# Side-chain swaps in a minibinder against a DUF2442 protein

The target was a DUF2442 domain-containing protein from Acidobacteriota. Its site comprised an N-terminal strand and loop, the long helix that follows, and a patch nearer the C-terminus. The binder was a four-helix protein of 93 residues.

Target sequence: MGKKIKLGKFEVDEDELERQFVAATARGKKFLAEAPKAVKVRFDRETKRLVLDLENGATLIVPTENIQGLRGAADKDLAEIELLLERTTLHWEKLDVDFSVSSLMNGVFGTPKWMSELNSKASANNKPQQKKVA

Starting binder: SEEEDEKELDEILEGLLKSAKKAKETKINLYVRKFAEDVEKELEKIEEEPENSEAFLSVIALIVENKAKGIRQPPDLKKDIEKLLDFVKRMRQ

All structures and outcomes here were computed, and none was tested by experiment. A script chose the swaps, all in the binder, and each mutant was compared with the incumbent, the best design up to that point.

## N29D and A68V

The mutant carrying N29D and A68V matched the starting design in predicted affinity and was not kept. In a binder loop, Asp29 only grazed the target's Asp98, which Asn29 had rested against. On helix 3, Val68 retained alanine's contacts with target Thr25 and Gly28 and reached Lys29. However, binder Val64 lost Thr25 and Lys69 lost Gly28, perhaps offsetting that gain.

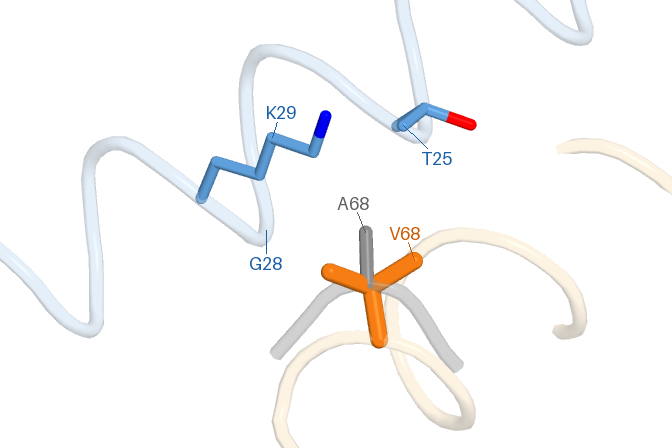
The A68V swap beside target Thr25, Gly28 and Lys29, with the old side chain gray, the new one orange and target residues blue. Only one of the repeated predictions is pictured each time, with dashes for its possible hydrogen bonds; the text goes by what most predictions agree on, which may be fewer bonds.

## K27S and F56L

Once K27S and F56L were made, the predicted interaction strengthened, and this mutant became the incumbent. Loop residue Ser27 gave up lysine's salt bridge to target Asp96. On helix 3, Leu56 met the target's Leu7 and Phe10, as phenylalanine had. Binder Leu9, Ile28 and Tyr31 gained contacts with target Leu7, Gly110 and Ser102, respectively, while Leu30 lost Val108. The surfaces may have settled together better, but neither swap could be credited alone.

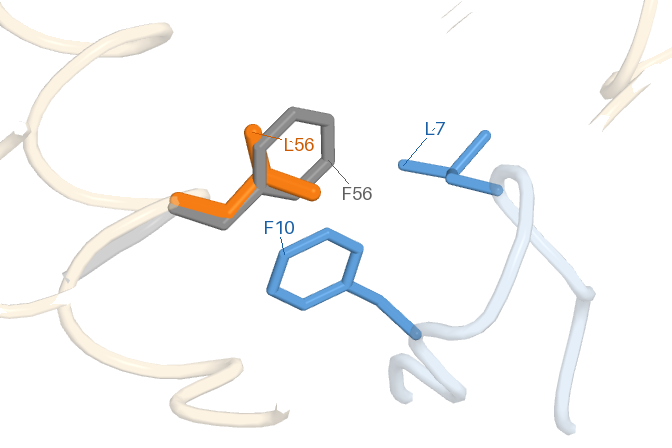
F56L near target Leu7 and Phe10, with the old binder laid onto the new pose.

## A61L and V64Y

Modelled binding fell after A61L and V64Y, so the incumbent stayed. Both enlarged helix 3 side chains facing the target's long helix. Leu61 pressed against target Gln20, Phe21 and Ala24, where alanine had made little contact. Tyr64 kept Phe21 but lost valine's contacts with Ala24 and Thr25. Binder helix 1 also shed contacts with target Gly8, Lys9 and Phe10, suggesting that the added bulk disturbed the wider fit.

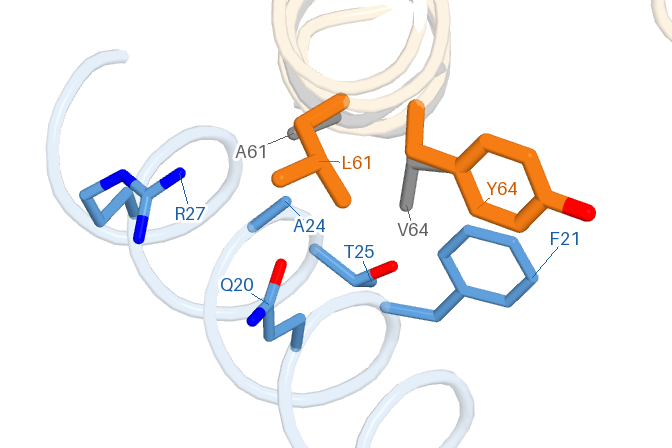
V64Y and A61L with target Gln20, Phe21, Ala24, Thr25 and Arg27.

## D5Y and I46L

With D5Y and I46L, predicted affinity was about level, and the incumbent remained. Tyr5 on helix 1, like aspartate, hardly reached target Gly8. Leu46 on helix 2 preserved isoleucine's hydrophobic contact with target Phe10. Elsewhere, the binder's Pro50 backbone gained a hydrogen bond to target Lys9, while Asp10 lost its salt bridge to that lysine.

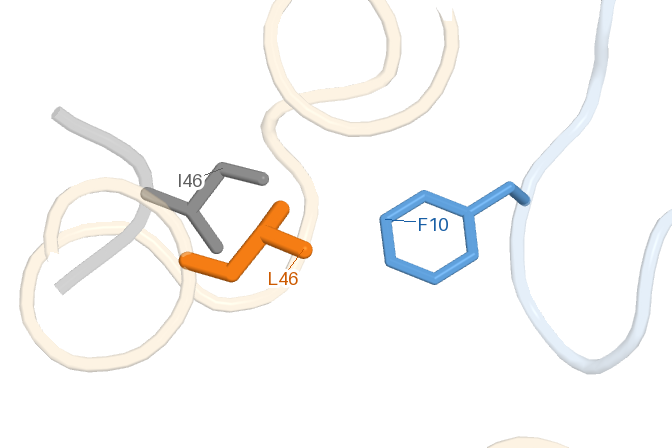
I46L beside target Phe10.

## L30M

The L30M swap strengthened the computed interaction and was carried forward. On helix 2, Leu30 had touched target Ser103 and formed a backbone hydrogen bond to it. Met30 instead lay across Ser102, Ser103 and Val108, although binder Ile28 lost target Gly110. Methionine's longer, flexible chain probably followed this surface better than branched leucine. As the only change, it could take the credit.

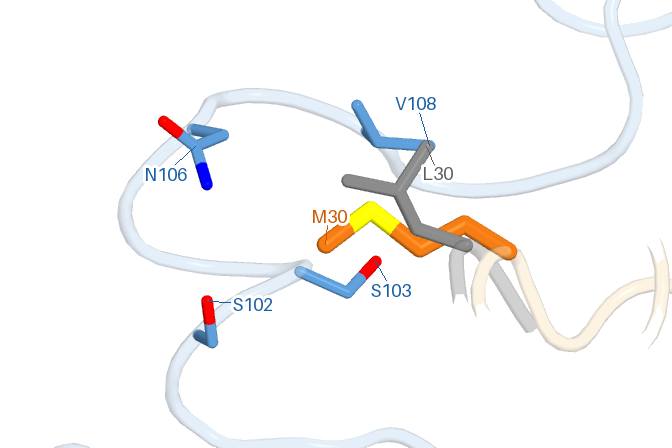
L30M with target Ser102, Ser103, Asn106 and Val108.

## E2I, E6L and V64A

Per the model, binding moved neither up nor down after E2I, E6L and V64A, and the mutant was set aside. On helix 1, Ile2 lost glutamate's salt bridge to target Lys6, while Leu6 kept the contacts with Gly8 and Lys9. Ala64 retained only target Phe21. New contacts from binder Leu57 to target Gln20, and from Arg92 to Ile5 and Glu14, may have compensated.

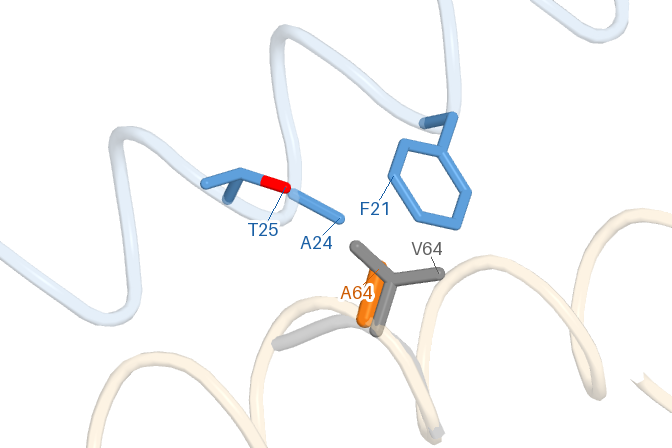
V64A with target Phe21, Ala24 and Thr25.

## K69H

The K69H mutant tied with the incumbent in predicted affinity and did not replace it. Late in helix 3, histidine lay against target Gly28 and Phe31, just as lysine had. Binder Ile71 and Val88 gained contacts with target Phe31 and Phe21, respectively, without evident benefit.

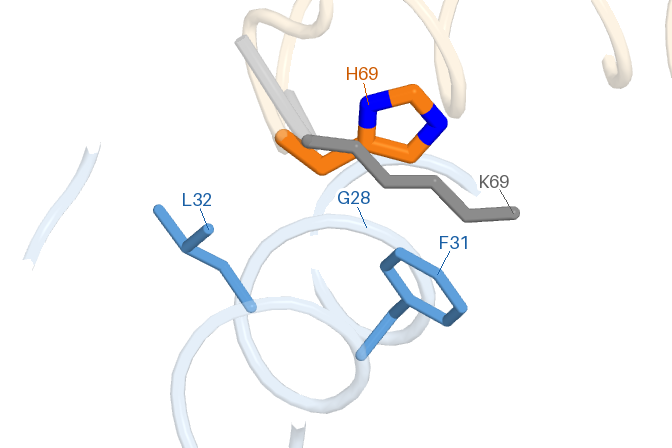
K69H with target Gly28, Phe31 and Leu32.

## E51D

Once E51D was made, the modelled interaction was essentially preserved, and the incumbent stood. In a binder loop, Glu51 had leaned on target Lys9, whereas the shorter aspartate merely brushed Phe10. That lysine contact apparently contributed little.

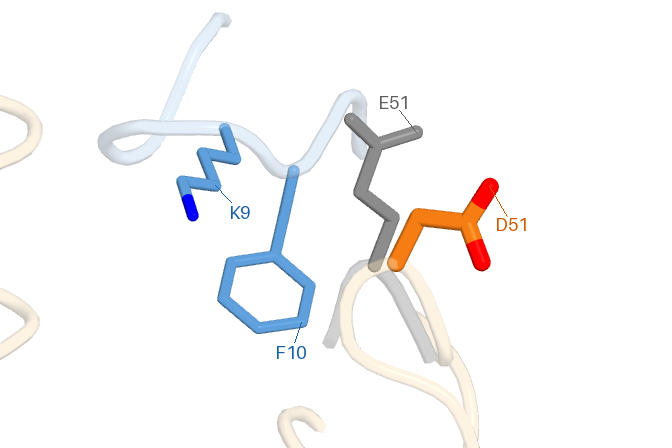
E51D near target Lys9 and Phe10.

## K69M

Predicted binding held steady after K69M, which was not adopted. Methionine kept lysine's contacts with target Gly28 and Phe31. It resembles lysine's hydrocarbon stem without the charged tip, so the charge seemed dispensable.

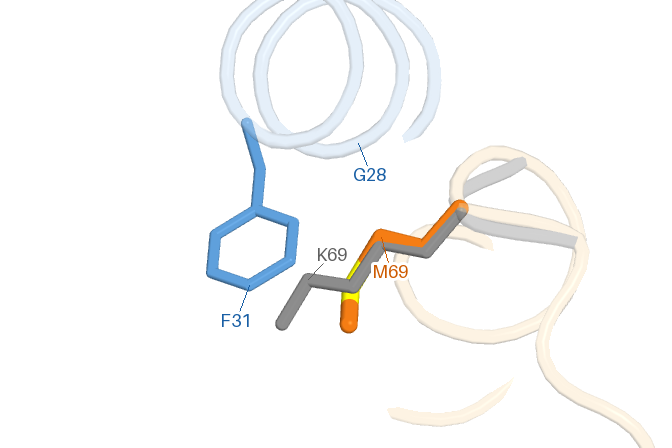
K69M beside target Gly28 and Phe31.

## K69Q

The K69Q mutant was on par in computed affinity, leaving the incumbent in place. Glutamine also met target Gly28 and Phe31. Charged, aromatic, nonpolar and amide side chains had now fared alike, suggesting that this position offered contact surface with little chemical preference.

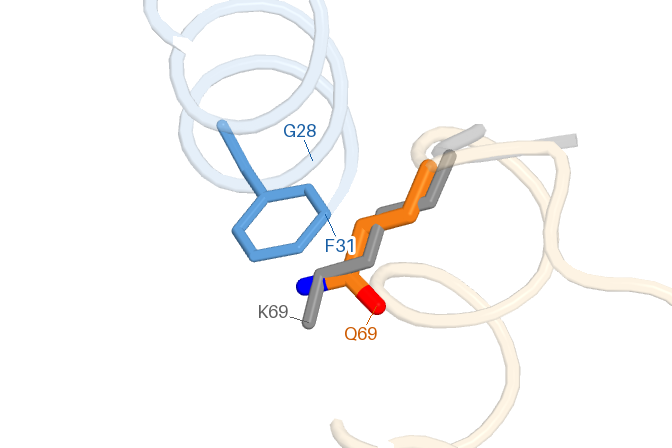
K69Q beside target Gly28 and Phe31.

## I28P, E51K and N66H

Together, I28P, E51K and N66H strengthened the predicted interaction, giving a new incumbent. Loop residue Pro28 kept isoleucine's contact with target Gln68 and exchanged Phe99 for Gly110. Lys51 only skimmed target Lys9 and Phe10, and position 66 on helix 3 had no lasting target contact before or after. Binder Val88 gained target Phe21, while Arg92 lost a salt bridge to Glu14. Proline may have stiffened the loop usefully, but its effect was not isolated.

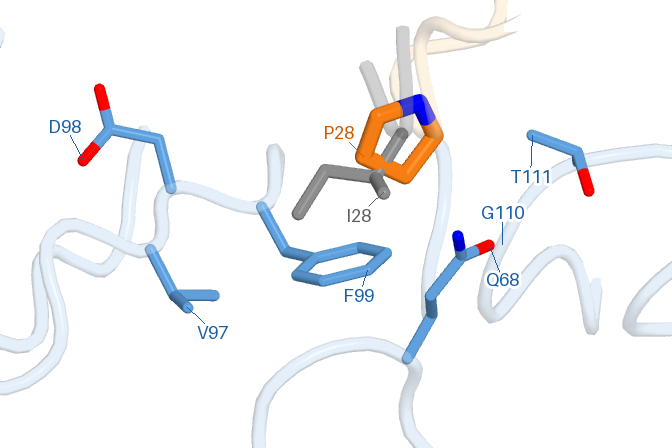
I28P with target Gln68, Val97, Asp98, Phe99, Gly110 and Thr111.

## M30P, R33Q and A68N

Modelled binding dropped sharply after M30P, R33Q and A68N, and the mutant was discarded. Pro30 still met target Ser103 and Val108, but Gln33 on helix 2 largely lost arginine's contact with Pro112. Asn68 added target Lys29 to Thr25 and Gly28. These modest differences did not explain so large a fall. Proline may have strained helix 2, or asparagine may have buried its polar group unfavorably.

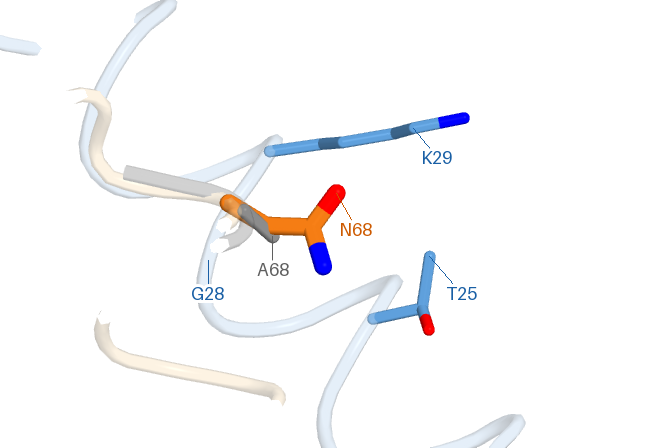
A68N with target Thr25, Gly28 and Lys29.

## K51D, A61M and F87W

Combining K51D, A61M and F87W left predicted affinity about even, and none was kept. Asp51 came closer to target Phe10, Met61 reached Gln20, Phe21 and Ala24, and Trp87 on helix 4 retained phenylalanine's contact with Leu7. Binder helix 1 lost contacts with target Leu7, Lys9 and Phe10. Since bulk at position 61 was tolerated here, Tyr64 became the likelier cause of the earlier decline with A61L and V64Y.

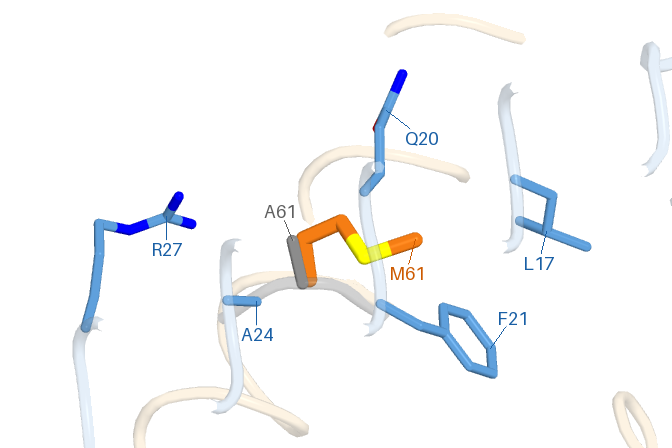
A61M with target Leu17, Gln20, Phe21, Ala24 and Arg27.

## P28H, R33L and A68E

Once P28H, R33L and A68E were made, the computed interaction was severely undermined, so the incumbent stayed. His28 exchanged target Gln68 for Phe99 and hydrogen-bonded to the Asp98 backbone. Leu33 lost target Pro112, and Glu68 reached Lys29 without a salt bridge. Both steep declines thus involved removing binder Arg33 and putting a larger polar residue at position 68. Either could have mattered, though reaching Lys29 seemed harmless in itself, since Val68 had also done so.

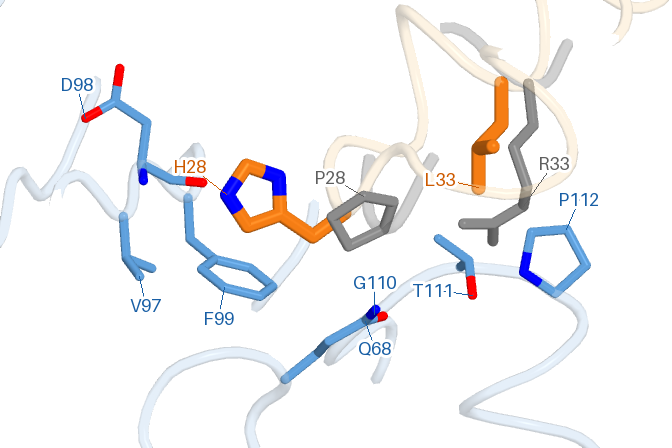
P28H and R33L with target Gln68, Val97, Asp98, Phe99, Gly110, Thr111 and Pro112.

## L57Y and R72W

According to the model, binding declined after L57Y and R72W, and neither was retained. On helix 3, Tyr57 kept leucine's contacts with target Val12 and Leu17, added Glu16 and Gln20, and hydrogen-bonded to the Asp13 backbone. Loop residue Trp72 replaced arginine's salt bridges to target Asp96 and Asp98 with contact and a hydrogen bond to Asp98 alone. Losing the positive charge beside this acidic pair was a plausible cause, although tyrosine's bulk could also have contributed.

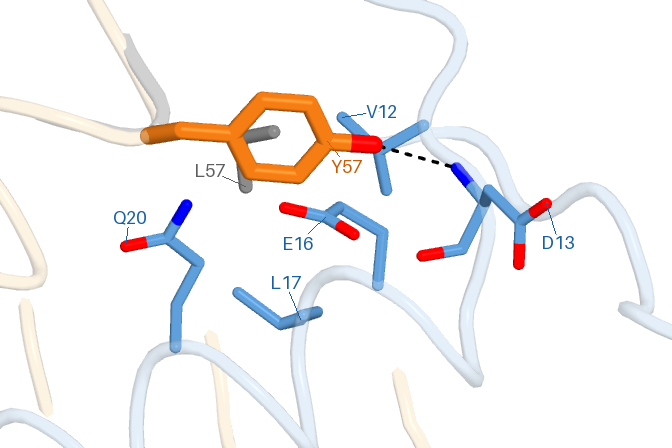
L57Y with target Val12, Asp13, Glu16, Leu17 and Gln20.

## E25S and A61E

The mutant with E25S and A61E showed little change in predicted affinity and was not kept. On helix 1, Ser25 remained as marginal to target Thr111 as glutamate had been. Glu61 formed a salt bridge with target Arg27, and binder Arg92 regained its bridge to Glu14. Such pairs may do little more than repay the cost of shedding water.

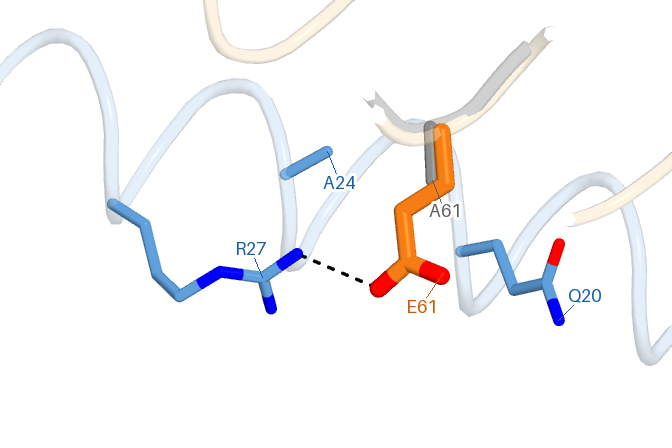
A61E with target Gln20, Ala24 and Arg27.

## The final design

The best design carried K27S, I28P, L30M, E51K, F56L and N66H. It was predicted to bind far better than the starting design, with a confidently modelled interface.

Final binder: SEEEDEKELDEILEGLLKSAKKAKETSPNMYVRKFAEDVEKELEKIEEEPKNSEALLSVIALIVEHKAKGIRQPPDLKKDIEKLLDFVKRMRQ

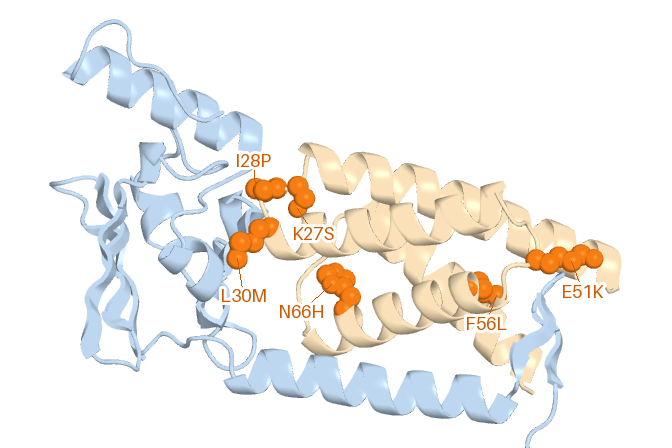
The final complex, with the target pale blue, the binder pale orange and side chains that differ from the start shown as orange spheres.

## What this target wants

The predictions favored a broad hydrophobic face of moderately sized side chains. Binder Leu9, Leu13, Ile46, Leu56, Phe87 and Met91 covered the target's Leu7 and Phe10, while Leu57, Ile60, Val64 and Val88 covered the stretch including Val12, Leu17 and Phe21. The clearest single preference was for flexible methionine at position 30, against target Ser103 and Val108. Nearby, Tyr31 met target Phe31 and hydrogen-bonded to Ser102, and Pro28 was favored as part of a group of swaps.

Complementary charges completed the interface: binder Arg72 with target Asp96 and Asp98, Glu65 with Arg27, and Arg92 with Glu18. Binder positions 51, 61 and 69 tolerated varied chemistry, and extra contacts alone did not ensure better predicted binding.

The predictions argued against tyrosine at positions 57 and 64, proline at 30, histidine at 28, larger polar residues at 68, and the loss of Arg33 or Arg72. Each warning came from combined swaps, so none established an individual cause.